# Fitting an antibody to a charged patch on an AlpA family protein

How can a binder pair with positive and negative side chains while covering the greasy ones between them? This site on an AlpA family phage regulatory protein from Burkholderiales poses that problem, mixing arginines, lysines and a glutamate with valines.

Target: MAEKTNVVSIKPAYLDRHSVAAFVSLSVVAMERAVVAGTFPKPRQLTKQRVGWLVRDVEAWCESRPTSSILPVANCGQRAELVGQALQP

Starting antibody Fv: VH: QVQLVQSGAEVKKPGASVKVSCKASGYTFTDYLMHWVRQAPGQRLEWMGWIFPDDGLTKYSQKFQGRVTITRDTSASTAYMELSSLRSEDTAVYYCAGTDKELGLYLTLAYWGQGTLVTVSS VL: DIQMTQSPSTLSASVGDRVTITCRASQSISYYLAWYQQKPGKAPKLLIYDASNLQSGVPSRFSGSGSGTEFTLTISSLQPDDFATYYCQQDNGQPLTFGQGTKVEIK

Predicted complex (target, then binder):
Amino acid sequence: MAEKTNVVSIKPAYLDRHSVAAFVSLSVVAMERAVVAGTFPKPRQLTKQRVGWLVRDVEAWCESRPTSSILPVANCGQRAELVGQALQP
Amino acid sequence: QVQLVQSGAEVKKPGASVKVSCKASGYTFTDYLMHWVRQAPGQRLEWMGWIFPDDGLTKYSQKFQGRVTITRDTSASTAYMELSSLRSEDTAVYYCAGTDKELGLYLTLAYWGQGTLVTVSS
Amino acid sequence: DIQMTQSPSTLSASVGDRVTITCRASQSISYYLAWYQQKPGKAPKLLIYDASNLQSGVPSRFSGSGSGTEFTLTISSLQPDDFATYYCQQDNGQPLTFGQGTKVEIK
Repeated sequence: MAEKTNVVSIKPAYLDRHSVAAFVSLSVVAMERAVVAGTFPKPRQLTKQRVGWLVRDVEAWCESRPTSSILPVANCGQRAELVGQALQP
Repeated sequence: QVQLVQSGAEVKKPGASVKVSCKASGYTFTDYLMHWVRQAPGQRLEWMGWIFPDDGLTKYSQKFQGRVTITRDTSASTAYMELSSLRSEDTAVYYCAGTDKELGLYLTLAYWGQGTLVTVSS
Repeated sequence: DIQMTQSPSTLSASVGDRVTITCRASQSISYYLAWYQQKPGKAPKLLIYDASNLQSGVPSRFSGSGSGTEFTLTISSLQPDDFATYYCQQDNGQPLTFGQGTKVEIK
């Protein structure tokens, strides 16, 4: 049944730059570097002056993240080169 | 309005180095990738690399790896491209080019400097 | 590296003509293609980004289309200001690569 009481659908189709970075637990800089590296989806044109990230594209990216082999404890100086790290600076 | 103003033309001998500057204005310099592209006379454009000006991280085309160094001075809103061990085939116009991430353009070259002719001849 | 091939290399046309330039990528680049115009002695100027989006200040007679491996730039009615060399560029992967150019010249 529709769970959804027609007024309560609040999931956006698109997220702005700040919101998408927060959504995936990255800084804006780290997220934008991933876009440049080709490892994070590019934004979509919403209007001539605004872009946004399609939530479906971002969720597909989330589902494709590898699992981490790093223990949660002090990886003392270890850098983003370690596979599966969920957060980047 | 965005402006990218480059240093003037240079004449160099083979084996020398050249450093071209690109001063940016009209936007926050540290927020946007800066690219360097060259064009030899009558030839296609050739991408050399980019820099993230905020921390200086770079990527270079494999063709220029080992000879090109891209740097910046954030206090002067200026990027630099240095090409070493110059050869006659490095004679080209060198451009800096900026992106417009507000339009989602990180690797599309939205703004261009006027170009710097570097001539390498014996 | 993704190879970009333009056709034709040179195109002779008259003012008012409809001009079509084709760019082909050696592998799919989705819609990540830009078109640039360059006049002698000048820097390139961005015309079209993401295959079909017109850059601000570019006349509406310019349009782009395509996806995957095949793209076109169309000038619906050529004007005197449009005689120039046109380049496509993919930004799907790095290194960024450009087509060899199409020179549009007066017939």

All structures and binding effects here are computed; none is measured. Numbering runs sequentially along each chain. Binder residues are marked heavy or light, and all others belong to the target.

At the start, the heavy chain faces Arg17, Glu32, Arg33 and Val36 on the target's helices, while the light chain meets Lys42 in a loop and Gln45 in a strand. Each design is built on and compared with the template, the best design so far.

## Design 1

Problem: What does heavy L57D + heavy K101R + light Y32D do?

Solution: It scores above the start and becomes the template. In CDR-L1, light Tyr32 rests against Lys42, whereas aspartate forms a salt bridge, and light Asp50 adds another. Heavy Arg101 in CDR-H3 keeps the lysine's bridge to Glu32 and adds packing against Arg17. Heavy 57 only grazes Arg33 either way. Better charge pairing may explain the gain, though no swap is isolated.

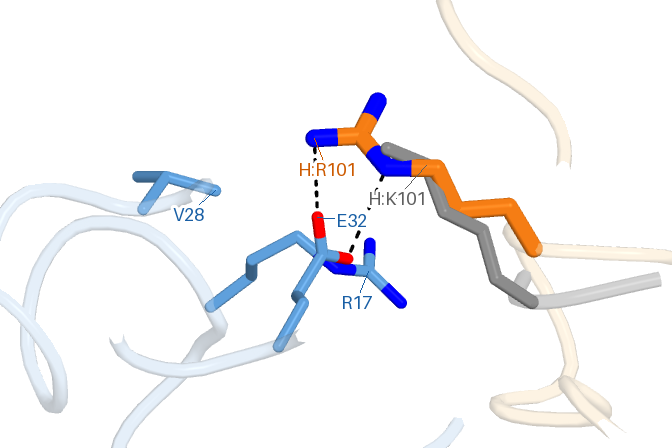
Heavy K101R near target Arg17, Val28 and Glu32, with the old side chain gray, the new one orange and target residues blue. Here and below, any dashes link polar atoms that lie close in one sampled model; the description keeps to bonds found in a majority of the models.

## Design 2

Problem: How does heavy R101H + light D32Q + light N53K fare?

Solution: It is expected to reduce affinity. Heavy His101 hydrogen-bonds to Glu32 in place of a salt bridge, and light Gln32 and light Asp50 no longer pair with Lys42. New contacts, including light Lys53 against Gln45, apparently cannot compensate.

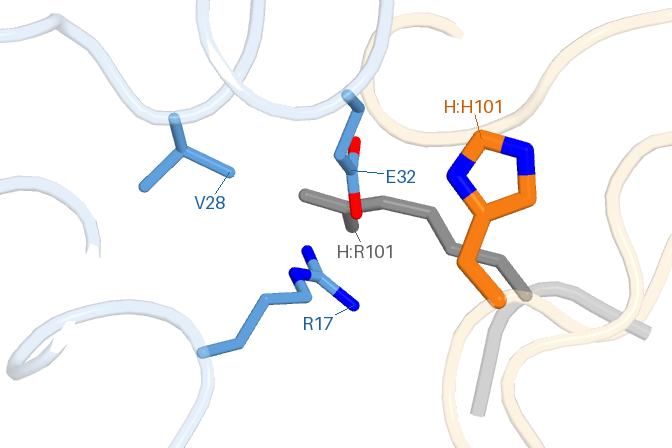
Heavy R101H beside target Arg17, Val28 and Glu32.

## Design 3

Problem: What follows from heavy F52E + heavy G104I + light Q94E?

Solution: The design scores far below the template. No reliable pose emerges, so its contacts are unknown. The swaps remove the heavy Phe52 ring from Arg33 and Val36, add bulk to CDR-H3, and put a charge where light Gln94 bonds to Val36's backbone. Any could contribute.

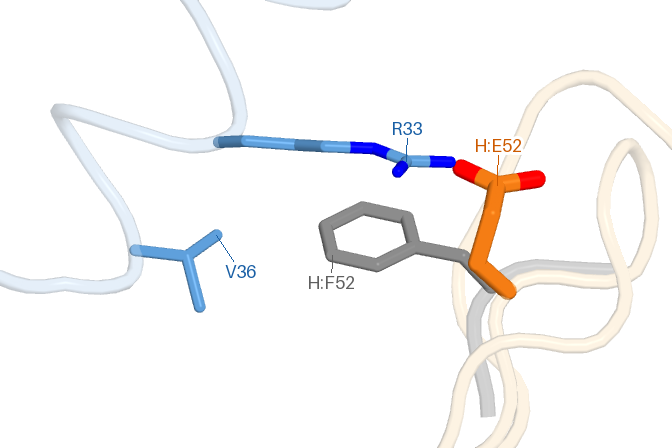
Heavy F52E laid onto the template's pose, with target Arg33 and Val36.

## Design 4

Problem: Where does heavy R101P + heavy L103R + heavy G104L land?

Solution: Far below the template, with no trustworthy pose. Proline cannot replace heavy Arg101's bridge to Glu32, arginine brings charge where heavy Leu103 lies against Gln49, and leucine enlarges heavy Gly104. Together they may distort CDR-H3.

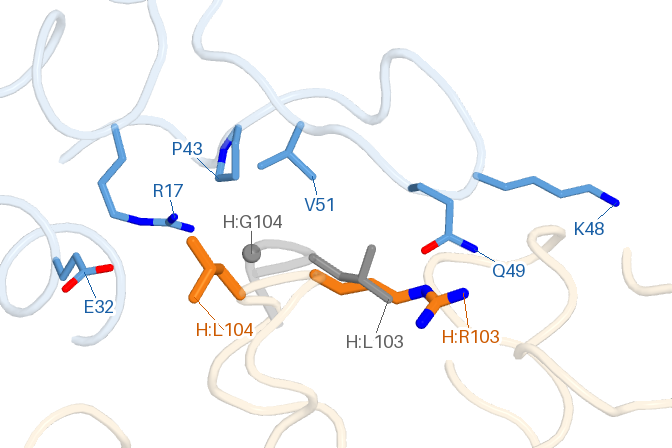
Heavy L103R + heavy G104L laid onto the template's pose, near target Arg17, Gln49 and Val51.

## Design 5

Problem: What is the effect of heavy Y32D?

Solution: It is expected to enhance affinity, and this design becomes the template. Neither side chain at this CDR-H1 position touches the target steadily, so contacts do not explain the gain. Longer-range attraction to the basic site is one possibility.

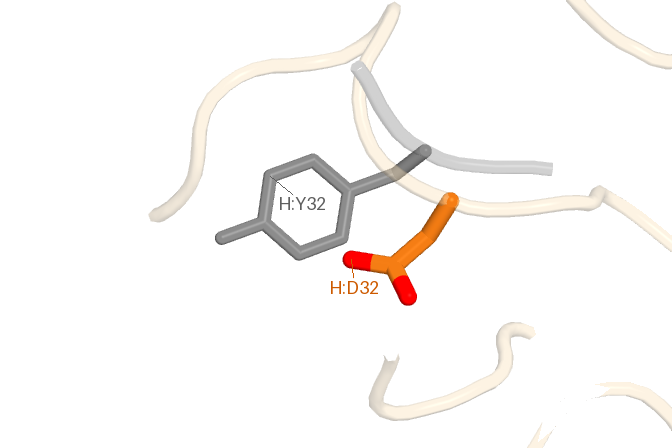
Heavy Y32D, with no target residue close enough to draw.

## Design 6

Problem: How does light S30N + light Y49T + light Q94Y compare?

Solution: It scores above the template and replaces it. Light Tyr94 in CDR-L3 keeps the hydrogen bond to Val36's backbone and also covers Ala37. Light Thr49, in the framework, gives up tyrosine's contact with Gln45, and light 30 stays out of steady contact. The added nonpolar cover may help, but credit belongs to the set.

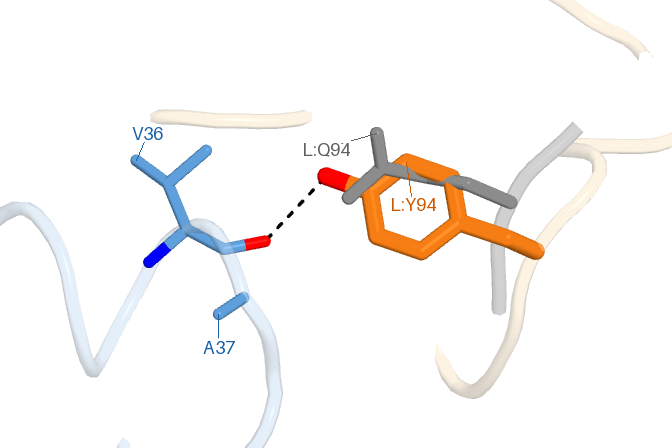
Light Q94Y beside target Val36 and Ala37.

## Design 7

Problem: What happens with heavy G104V?

Solution: Predicted affinity falls sharply. Heavy Gly104 only brushes Pro43 and Val51. Valine presses against Val51, the pose shifts, and Arg17 loses its backbone hydrogen bond with heavy Arg101 and its salt bridge with heavy Glu102. The loop seems to need glycine's small size or flexibility.

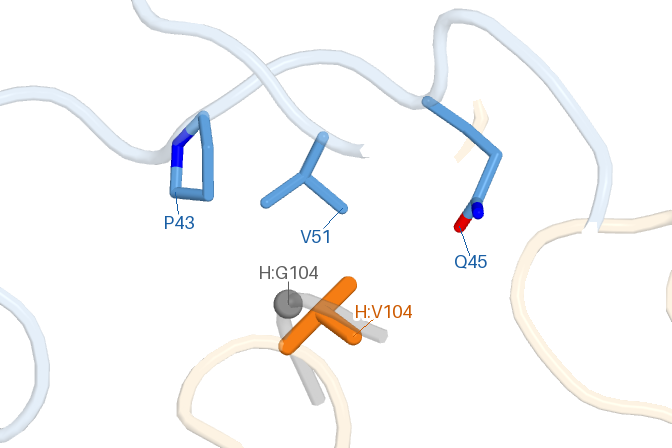
Heavy G104V among target Pro43, Gln45 and Val51.

## Design 8

Problem: What does heavy L107Y bring?

Solution: A score below the template. Heavy Leu107 in CDR-H3 hardly reaches Val36, while tyrosine contacts Val36 and Lys42 and hydrogen-bonds to Val35's backbone. These added contacts do not explain the loss.

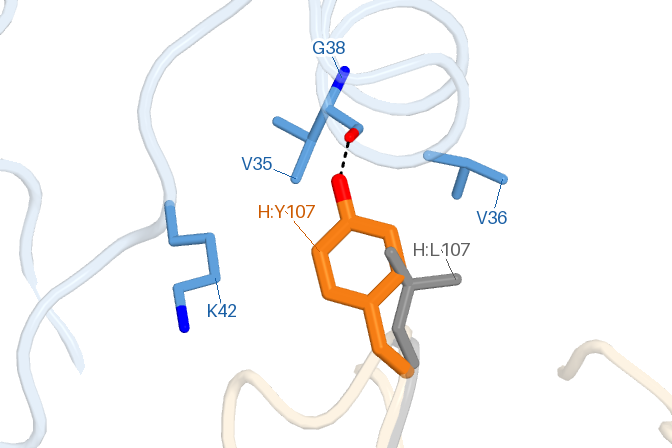
Heavy L107Y near target Val35, Val36 and Lys42, with the template laid onto the new pose.

## Design 9

Problem: How does heavy D32Y + light T49Y + light N92D perform?

Solution: It scores far below the template. Light Tyr49 regains Gln45 and hydrogen-bonds to it, while the other two positions make no steady contact before or after. Undoing Design 5 plausibly contributes, but the contacts offer no explanation.

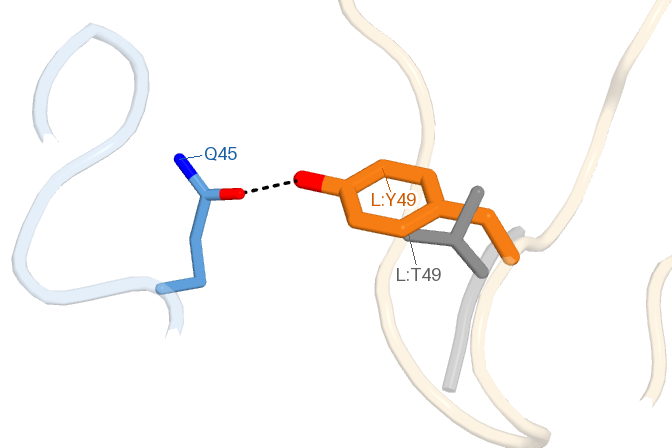
Light T49Y beside target Gln45.

## Design 10

Problem: What comes of heavy D54E + heavy R101Y + light D50L?

Solution: The set is expected to reduce affinity. Each swap removes a salt bridge: heavy 54 with Arg33, heavy 101 with Glu32, and light 50 with Lys42. Heavy Glu54 keeps its charge yet scarcely meets Arg33, suggesting that length matters too.

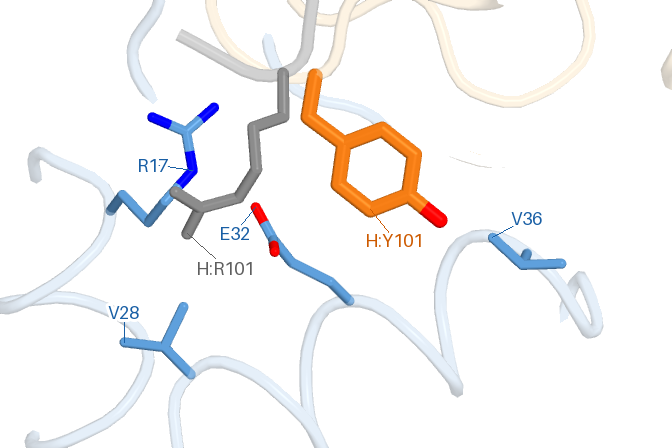
Heavy R101Y with target Arg17, Val28, Glu32 and Val36.

## Design 11

Problem: Where does heavy G104F stand?

Solution: It scores far below the template. The ring reaches Arg17, Val51 and Trp53, well beyond glycine's slight contacts, but light Asp50 loses its bridge to Lys42. As with valine, bulk here appears to disturb charge pairs elsewhere.

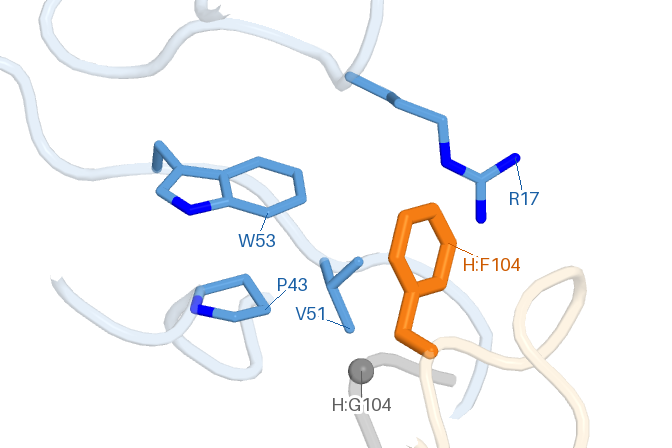
Heavy G104F among target Arg17, Pro43, Val51 and Trp53.

## Design 12

Problem: What results from heavy W50L + heavy L103I + light D50Q?

Solution: Affinity is expected to drop. Heavy Leu50 in CDR-H2 largely loses tryptophan's cover of Val36, and both light Gln50 and light Asp91 lack their former bridges to Lys42. New hydrogen bonds from heavy Ile103 to Gln45 and light Gln50 to Pro43's backbone seem insufficient repayment.

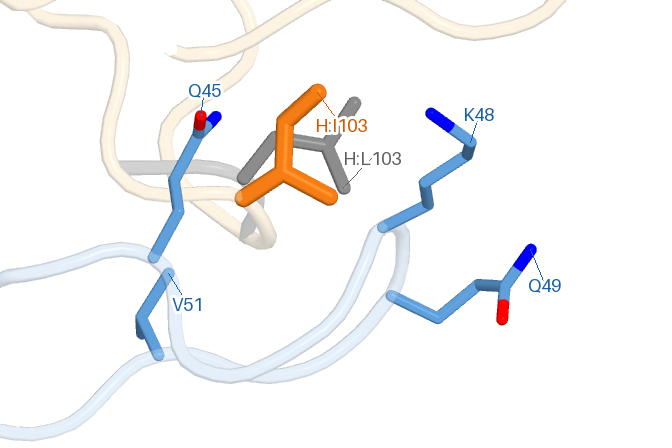
Heavy L103I near target Gln45, Lys48, Gln49 and Val51.

## Design 13

Problem: What does light D91Y do?

Solution: It is expected to reduce affinity greatly. Light Asp91 in CDR-L3 pairs with Lys42, which tyrosine hardly touches, and light Tyr94 loses Ala37. This lone swap suggests that the acid matters even with two others nearby.

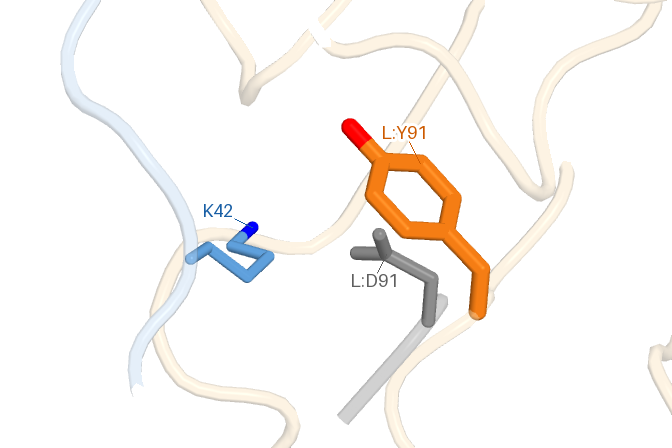
Light D91Y beside target Lys42.

## Design 14

Problem: How does light D32G + light D91E + light Y94D fare?

Solution: The design falls far below the template. Light Glu91 preserves its bridge to Lys42, but light Gly32 cannot. Light Asp94 contacts Val36 without covering Ala37, and heavy Asp54 loses its bridge to Arg33. The damage may be spread across both chains.

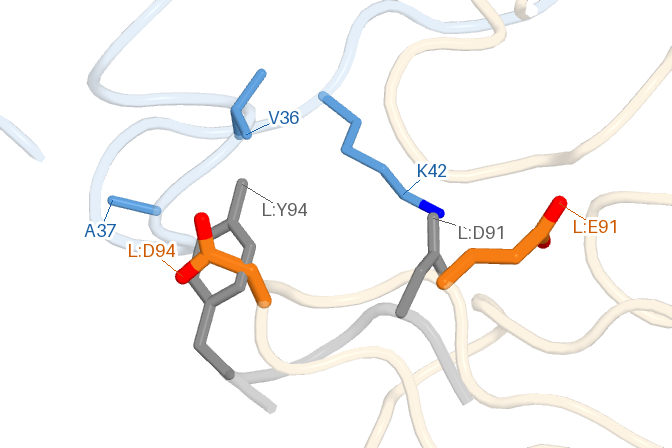
Light Y94D + light D91E near target Val36, Ala37 and Lys42, with the template laid onto the new pose.

## Design 15

Problem: What is the outcome of heavy D57S?

Solution: It scores about level with the template, which stays. Both side chains only skim Arg33 from CDR-H2, so this charge seems dispensable and is unlikely to account for the gain in Design 1.

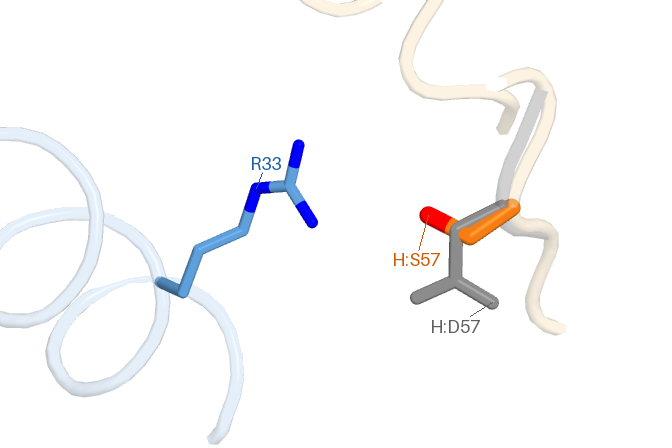
Heavy D57S near target Arg33.

## Design 16

Problem: How does heavy D57Q + light D32W + light D50G compare?

Solution: It scores below the template. Heavy Gln57 gains a hydrogen bond to Arg33, but Lys42 loses two salt bridges: light Trp32 merely leans on it, and light Gly50 makes no steady contact. The lysine appears to prefer acids to a ring.

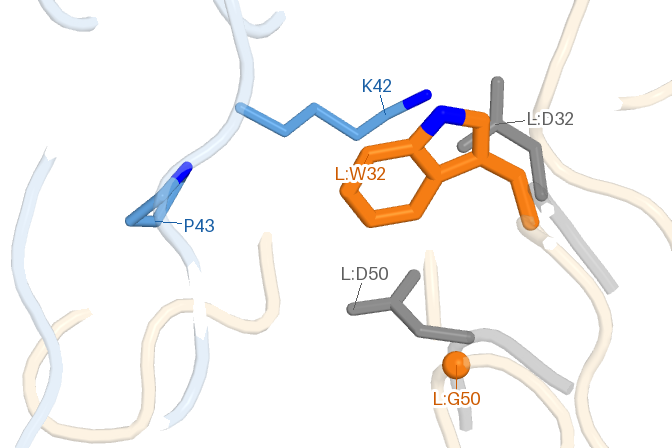
Light D32W + light D50G near target Lys42 and Pro43.

## Design 17

Problem: What follows from heavy L33A + heavy F52Y + light L54V?

Solution: These swaps are expected to reduce affinity. Heavy Ala33 and heavy Tyr52 both lose contact with Val36, although the ring stays on Arg33. Light Val54 gains a backbone hydrogen bond to Lys48, which probably cannot offset uncovering Val36.

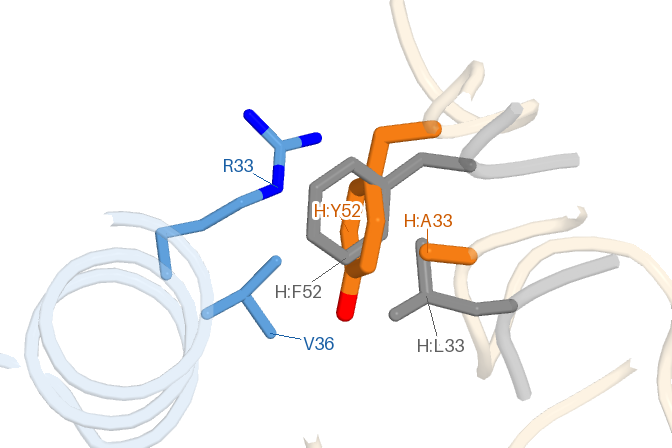
Heavy F52Y + heavy L33A beside target Arg33 and Val36.

## What this target wants

Design 6 is the best overall, scoring far above the start with a confidently modelled interface. It carries heavy Y32D + L57D + K101R and light S30N + Y32D + Y49T + Q94Y.

Final sequence: VH: QVQLVQSGAEVKKPGASVKVSCKASGYTFTDDLMHWVRQAPGQRLEWMGWIFPDDGDTKYSQKFQGRVTITRDTSASTAYMELSSLRSEDTAVYYCAGTDRELGLYLTLAYWGQGTLVTVSS VL: DIQMTQSPSTLSASVGDRVTITCRASQSINYDLAWYQQKPGKAPKLLITDASNLQSGVPSRFSGSGSGTEFTLTISSLQPDDFATYYCQQDNGYPLTFGQGTKVEIK

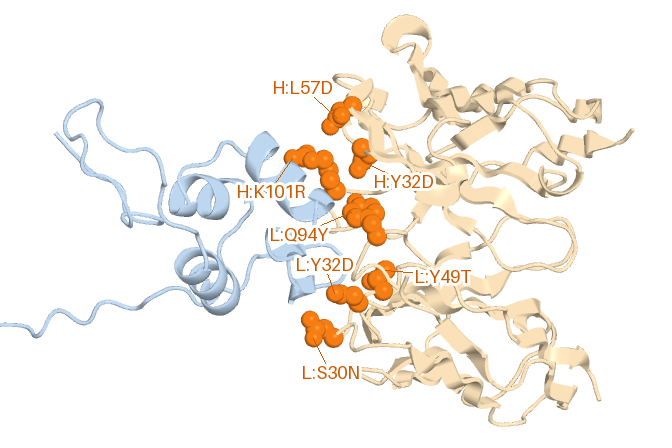
The final complex, with the target pale blue, the binder pale orange and changed side chains as orange spheres.

The predictions favor acids facing the target's basic residues: aspartates at light 32, 50 and 91 around Lys42, aspartates at heavy 54 and 55 for Arg33, and heavy Glu102 for Arg17. Glu32 is matched by a positive side chain at heavy 101 and a hydrogen bond from heavy Tyr106.

They also favor nonpolar cover of Val36 by heavy Leu33, Trp50, Phe52 and Tyr106, with light Tyr94 over Ala37. Much of this evidence comes from combined swaps, and some of these positions are never varied. Single swaps support light Asp91, heavy Gly104, heavy Leu107 and the non-contacting heavy Asp32, while heavy 57 tolerates serine.

The predictions argue against bulk at heavy 104, tyrosine at heavy 107, uncovering Val36, and trading the salt bridges to Lys42 for neutral contacts.